User: The target is a TfoX N-terminal domain-containing protein from Bacteroidota, possibly just one domain of it.

Target sequence: MSFNEKMADRVREMIAAAESNVEEKRMFSGLCFMVNDKMCVAVRADSIMVRLDPVMFEEIVGKEGVGPMVHHGREMKGYFFVDEEVLKTKKQLAYWLDLALDYNKFAKSSKKKK

Starting 77-residue minibinder: QDLDEFVDFEYDPSMDLEDAFVEMLRANRPRLRRARAAGRNPYQVVGELVEDNAPDLRIPLANGPESDAAIERVLRE

Co-folded model of the target and the binder:
């Protein structure tokens, strides 16, 4: 299973409460929520990936269950994983989604030529 | 060879990101195969392709075991 469907339901509900221009797109290893044509959050099998200002790393290092996204030695700057073990309550999940939604307002769009 | 190493990636916003990723890999398969033959890590080269030559996406398409499997499948075709 490439993503946690129950977590996806939780994320979907919270994003829909805050934004109206949302598309869900399958990516390998997750379900990506595009907000205003920009990646905002992706739900994975055991975690979520959130898009934040890259400078946030210094503020979140040391928090339980969070870290930078790294794959084959490449850090994906501005992308962080958050383990589902620290997303159990609505308040815990809302903390990360609110940060991602706030950054989404300033993030560069994936649709350069449109 | 250097001048035509990467084919421009044209993202179709009607596509799922899985399909867009596979299309990008296929468009660049000869270059990816040459890099592997030259001893480069194909997963890292694809990561560079996504980041450096497809900036319009700004999405980490090469991100886990399933994307790795898609890379291997395309390279074996």
């Amino acid at each position: 299973m490439s993503f946690n469907e129950k977590m996806a339901d939780r994320v979907r509900e919270m994003i829909a409460a805050a934004e109206s221009n949302v598309e869900e797109k399958r990516m390998f290893s997750g379900l990506c929520f595009m907000v205003n044509d920009k990646m905002c959050v992706a739900v994975r099998a055991d975690s979520i990936m959130v898009r934040l200002d890259p400078v946030m790393f210094e503020e979140i290092v040391g928090k339980e269950g969070v870290g930078p996204m790294v794959h084959h030695g490449r850090e994906m700057k501005g992308y962080f994983f958050v383990d589902e073990e620290v997303l159990k309550t609505k308040k815990q999940l809302a903390y990360w989604l609110d940060l991602a939604l706030d950054y989404n307002k300033f993030a560069k769009s994936s649709k350069k030529k449109k | 060879q250097d001048l035509d190493e990467f084919v421009d990636f044209e993202y179709d916003p009607s596509m799922d990101l899985e399909d867009a990723f596979v299309e990008m890999l296929r468009a660049n398969r000869p270059r990816l195969r040459r890099a592997r033959a030259a001893g480069r890590n194909p997963y890292q080269v694809v990561g560079e392709l996504v980041e450096d030559n497809a900036p319009d996406l700004r999405i980490p398409l090469a991100n886990g075991p399933e994307s790795d499997a898609a890379i291997e499948r395309v390279l074996r075709e």

What is the site like?

Reply: Target strands supply nonpolar side chains, including M27, C32, M39, M49 and Y79. The surrounding loops carry F28, H72, R74 and a lysine-rich tail. Every structure and outcome here is computed, and none comes from measurement. Each round edits the best binder so far, called the reference, and is compared with it.

User: Binder E18 shares a backbone hydrogen bond with target R26 and rests against M27 and F28, while binder E48 grazes target R74. Would E18M with E48L hurt the predicted grip?

Reply: Yes, it is predicted to weaken binding greatly. The variant has no reliable placement, so contacts cannot tell which edit is responsible.

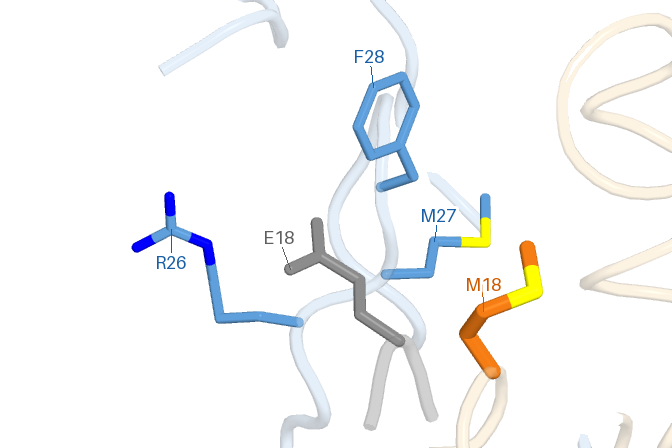
E18M beside target R26, M27 and F28, with the old side chain gray, the new one orange and target residues blue. These views use one predicted model apiece and draw its polar contacts as dashes; only those that persist from model to model count as bonds in the text.

User: L57, in binder helix 3, only brushes target S110. Up, down or flat: how does L57H affect predicted binding?

Reply: Down, with no dependable pose. So faint a contact hardly explains that; perhaps leucine supports the binder's own fold.

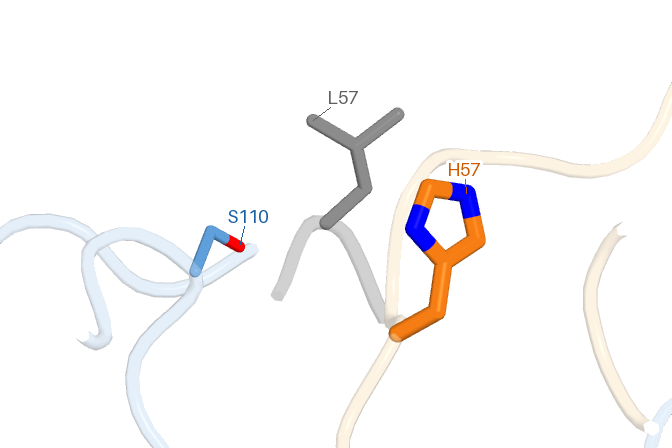
L57H laid onto the reference pose, near target S110.

User: Binder I59 lies against target M27 and M39. Binder E66 meets target F28 and hydrogen-bonds to the S29 backbone. Is modelled binding preserved, improved or reduced following I59V with E66N?

Reply: Reduced. The binder's placement becomes uncertain, and the effects of the two edits cannot be separated.

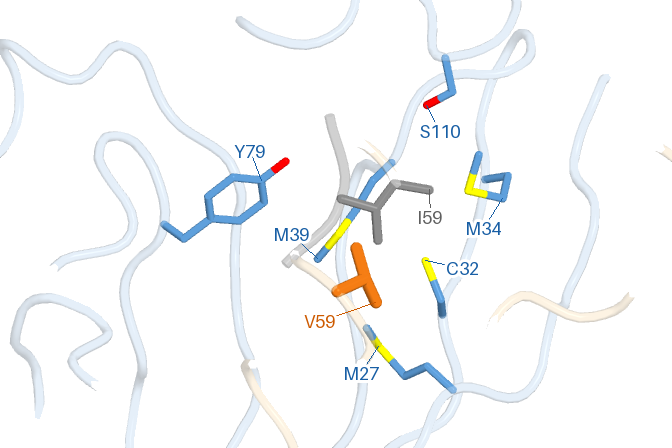
I59V laid onto the reference pose, among target M27, C32, M34 and M39.

User: F21, in binder helix 1, leans on target F28. Rate F21A as positive, negative or null for predicted affinity.

Reply: Negative, most likely. No trustworthy pose emerges, but alanine presumably cannot replace the contact between two aromatic rings.

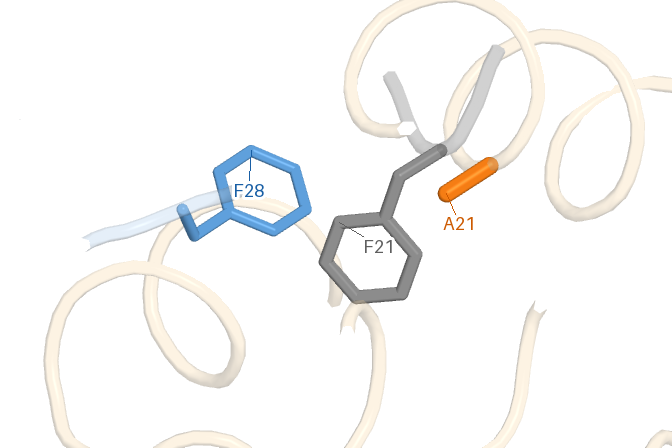
F21A beside target F28.

User: Binder L17 nestles against target K25, M27 and C32 and pairs with the R26 backbone. Binder V22 has no lasting target contact. Would L17Q with V22W hurt the predicted grip?

Reply: Yes, predicted binding is far weaker, with no settled pose. Polar glutamine may suit that greasy patch poorly, or tryptophan may disturb helix 1.

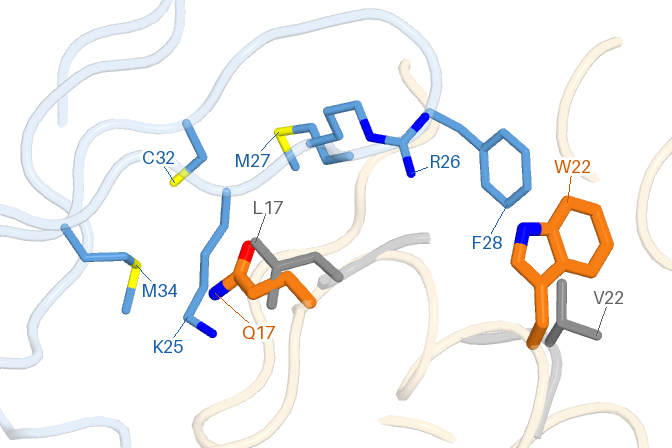
L17Q and V22W laid onto the reference pose, near target K25, R26, M27 and C32.

User: In binder helix 4, P65 makes no steady contact, while D68 hydrogen-bonds to target H71 and H72. Does P65N with D68Q send computed binding up, down or leave it flat?

Reply: Down. N65 finds no partner either, Q68 only skims target H72, and binder S67 leaves target F28. The lost histidine bonds are a plausible cause, though neither edit is isolated.

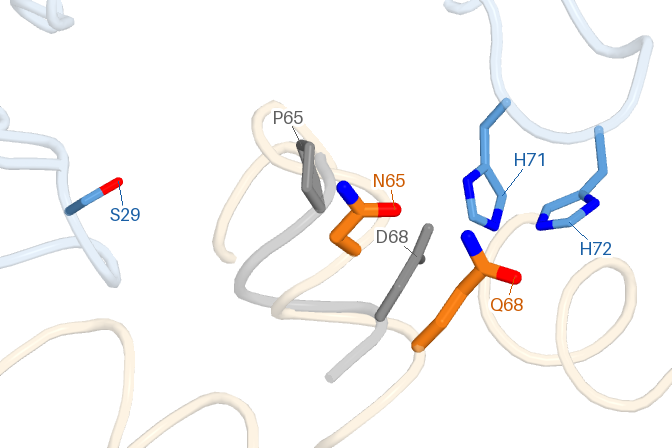
D68Q and P65N with target S29, H71 and H72.

User: Back to binder E18, beside target R26, M27 and F28. Is predicted binding preserved, improved or reduced following E18F alone?

Reply: Greatly reduced, and the binder cannot be placed reliably. A backbone bond does not require glutamate, but a bulky nonpolar replacement may upset the geometry that bond needs.

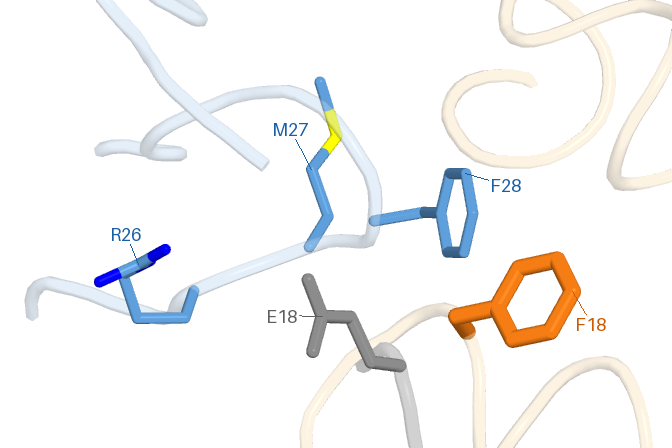
E18F beside target R26, M27 and F28.

User: I59, in binder helix 3, sits on target M27 and M39. Rate I59A as positive, negative or null for predicted affinity.

Reply: Positive, most likely, and I59A enters the reference. Alanine lightly touches target M27, M39, M49 and Y79, while binder A62 gains contact with target M69 and F81. A smaller side chain may let the helix settle more snugly.

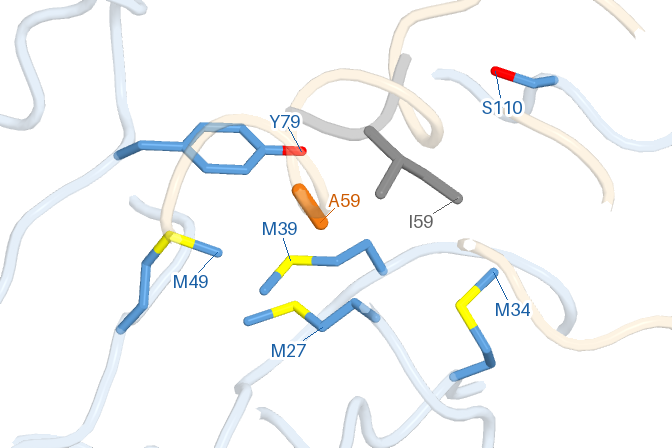
I59A among target M27, M39, M49 and Y79.

User: S67, in binder helix 4, touches target F28. Would S67I hurt the modelled grip?

Reply: Yes, it is expected to weaken binding. Isoleucine still meets target F28. Elsewhere, binder Y11 gains a backbone bond to target S110, while binder P55 loses contact with that serine. These mixed shifts offer no clear explanation.

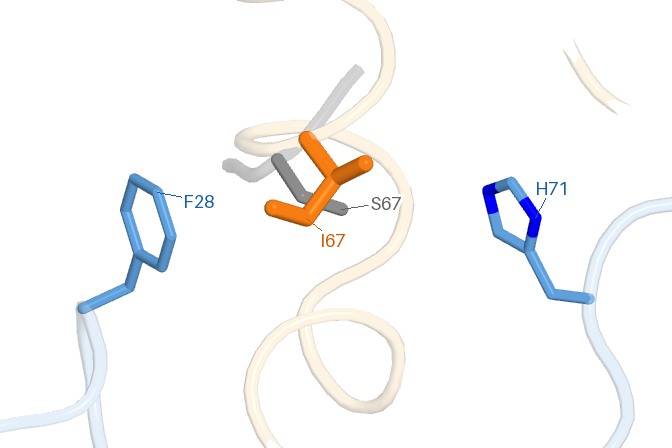
S67I with target F28 and H71.

User: Binder A59 now just grazes target M27, M39, M49 and Y79. Up, down or flat for predicted binding with A59F?

Reply: Down. The ring reaches further, to target C32, V41, A42 and M69 among others, but binder A62 loses target M49 and F81, and binder A70 loses target F28. Bulk here seems to lever other parts of the binder away.

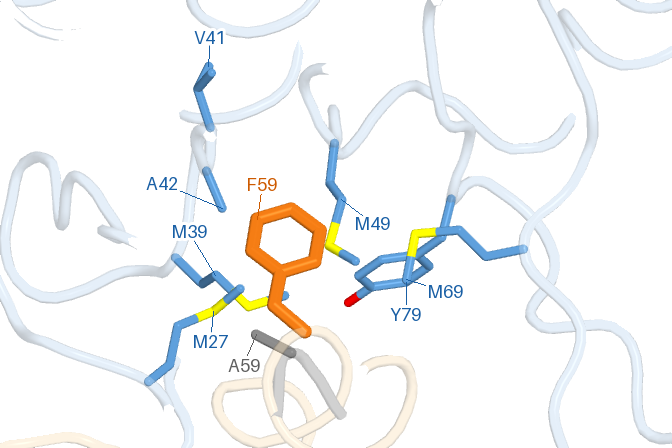
A59F among target M27, M39, V41, A42, M49, M69 and Y79.

User: Binder R58, in helix 3, lies on target M76 and Y79, close to the positive R51. Is computed binding preserved, improved or reduced following R58I?

Reply: Improved, so R58I joins I59A in the reference. Isoleucine keeps target M76 and Y79 and adds M69, while binder helix 2 gains contacts with target H72, M76 and K77. The edit probably relieves charge repulsion while suiting the nonpolar methionines.

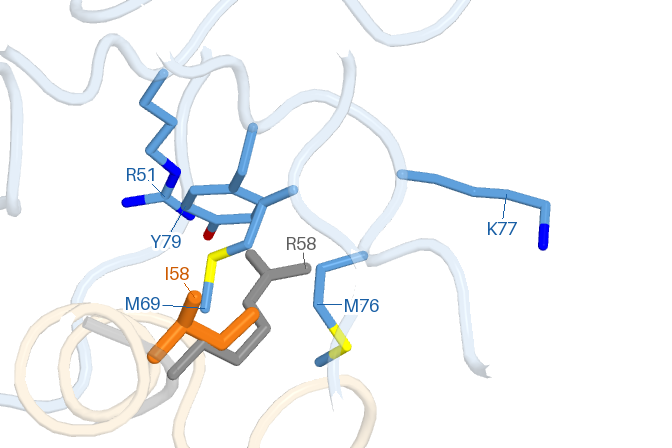
R58I with target R51, M69, M76 and Y79.

User: Binder P55 touches target K108 and hydrogen-bonds through its backbone to target Y79. Rate P55N as positive, negative or null for predicted affinity.

Reply: Null, most likely, so proline stays. The backbone of N55 bonds to target S110 instead, which may be an even trade.

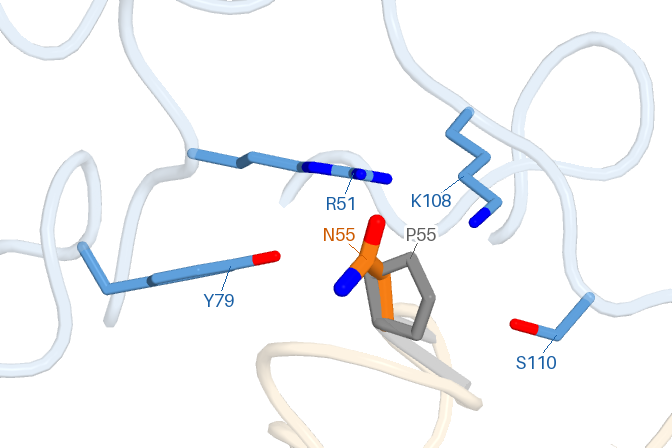
P55N with target R51, Y79, K108 and S110.

User: Binder L17 now contacts target K25, C32 and M34. Binder A62 rests on target M49 and F81, its backbone bonded to R44. Would L17F with A62F hurt the predicted grip?

Reply: Yes, modelled binding weakens. F17 exchanges target C32 for M27, and F62 leaves target F81 and reaches M69, H71 and M76. Binder D16 and E18 lose their bonds to the target R26 backbone, suggesting that one or both rings displace that segment.

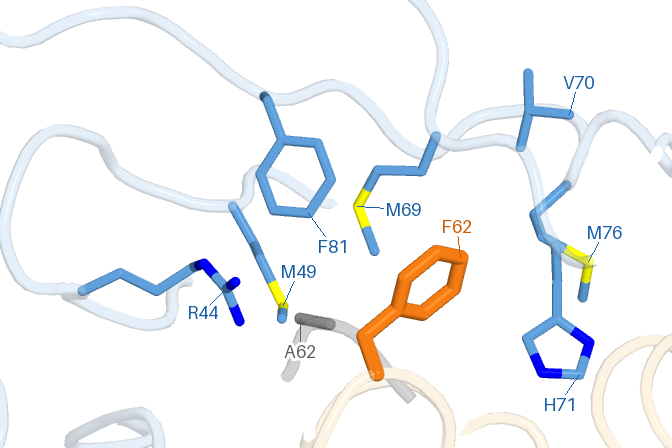
A62F among target M49, M69, H71, M76 and F81.

User: E48, in binder helix 2, now forms a salt bridge with target R74. Up, down or flat for computed binding with E48W?

Reply: Flat, and the reference keeps glutamate. Tryptophan still lies against target R74, and contact between an aromatic ring and arginine may offset the missing salt bridge.

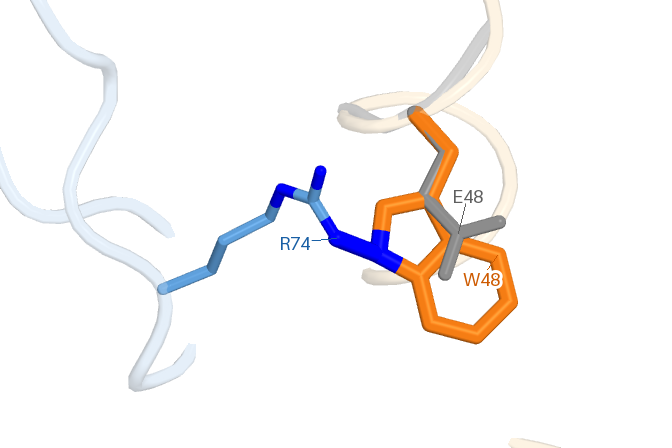
E48W beside target R74.

User: Binder E18 and P60 both touch target M27 and F28, and E18 also bonds to the target backbone at R26 and F28. Is predicted binding preserved, improved or reduced following E18L with P60F?

Reply: Reduced. F60 keeps proline's partners, but L18 retains only nonpolar contact with target F28. Binder P13, M15 and D16 also lose bonds to target K25 and R26. That fits a need for glutamate's hydrogen bonding, although P60F may contribute.

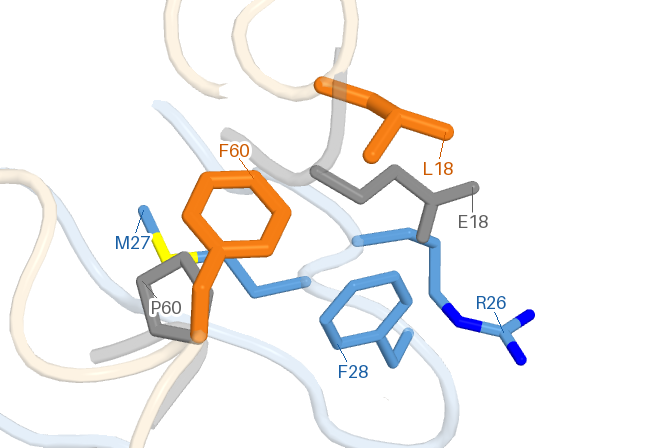
E18L and P60F with target R26, M27 and F28.

User: In this reference, binder A59 sits against target M27 and C32. Rate A59Y as positive, negative or null for modelled affinity.

Reply: Negative, most likely. Tyrosine makes broader contact and hydrogen-bonds to target R44, yet binder D16 and L17 lose their bonds to target R26. As with phenylalanine, a large ring appears to gain locally at a cost elsewhere.

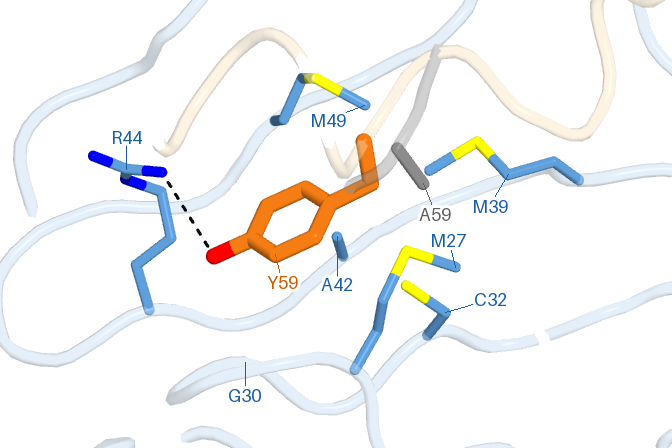
A59Y among target M27, G30, C32, A42, R44 and M49.

User: Binder L17 still meets target K25, C32 and M34, and binder A62 meets target M49 and F81. Would L17I with A62L hurt the predicted grip?

Reply: Yes, predicted binding falls sharply. I17 holds only target K25. L62 adds target M27 and M69, but binder D16 and E18 lose their bonds to target R26. Altered branching at 17 or extra bulk at 62 could be responsible.

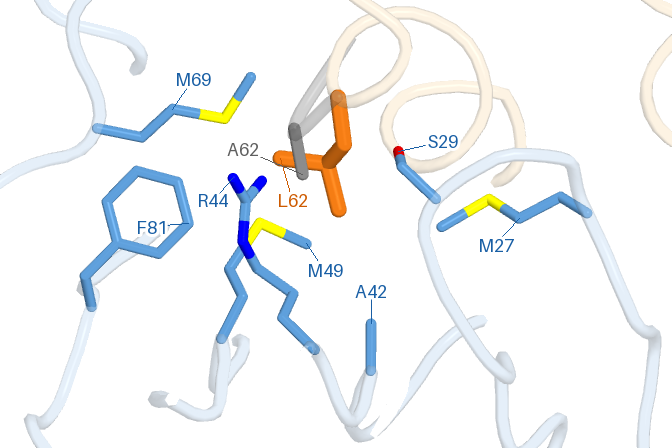
A62L among target M27, R44, M49, M69 and F81.

User: In the binder loop before helix 1, Y11 touches target S110 and K111, and the M15 backbone bonds to target K25. Up, down or flat for predicted binding with Y11F and M15L?

Reply: Up, and both edits enter the reference. F11 lies against target S110 and K112 and pairs backbone to backbone with K111 and K113, while L15 keeps the bond to target K25. Binder D52 and D56 gain salt bridges to target R74 and K112, respectively. Closer pairing with the tail may explain the gain, though neither edit can be credited alone.

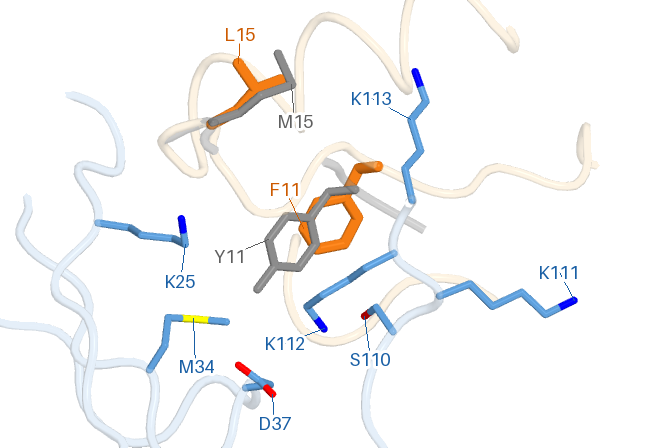
Y11F and M15L with target K25 and S110 through K113.

User: Which design is best overall?

Reply: The one carrying Y11F, M15L, R58I and I59A. It is predicted to bind far better than the start, and its interface is modelled with confidence.

Its sequence: QDLDEFVDFEFDPSLDLEDAFVEMLRANRPRLRRARAAGRNPYQVVGELVEDNAPDLIAPLANGPESDAAIERVLRE

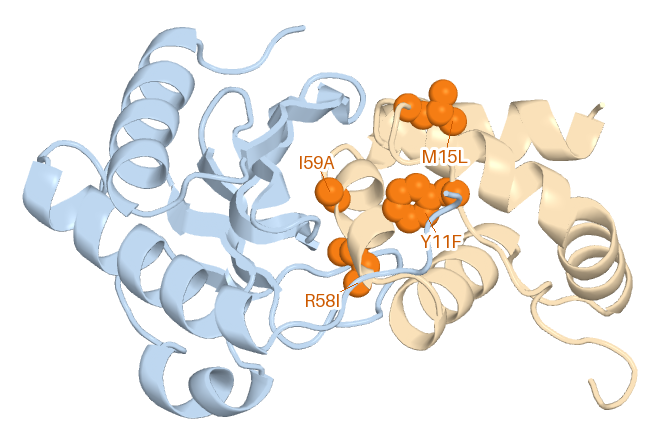
The whole final complex, with the target pale blue, the binder pale orange and side chains that differ from the start as orange spheres.

User: What does this target want from a binder?

Reply: The predictions favor backbone hydrogen bonding to target K25 and R26, supplied by binder P13 and L15 through E18. They prefer leucine at binder position 17, against target C32 and M34, and glutamate at 18, along with aromatic F21 on target F28.

In binder helix 3, they favor nonpolar isoleucine over arginine at 58, near target R51, and small alanine at 59. Leucine is preferred to histidine at 57. Alanine also looks suitable at 62, although the evidence there, as at 17, comes only from paired edits.

Around that core, the best model places acidic binder residues against basic or polar partners: E48, E51 and D52 at target R74, D56 at target R51 and K112, and D68 at target H72. The backbone of binder F11 pairs with the target's tail.

The predictions argue against rings at binder position 59, nonpolar replacements at 18 and isoleucine at 67. Extra local contact does not appear to pay when it costs the hydrogen bonds to target R26.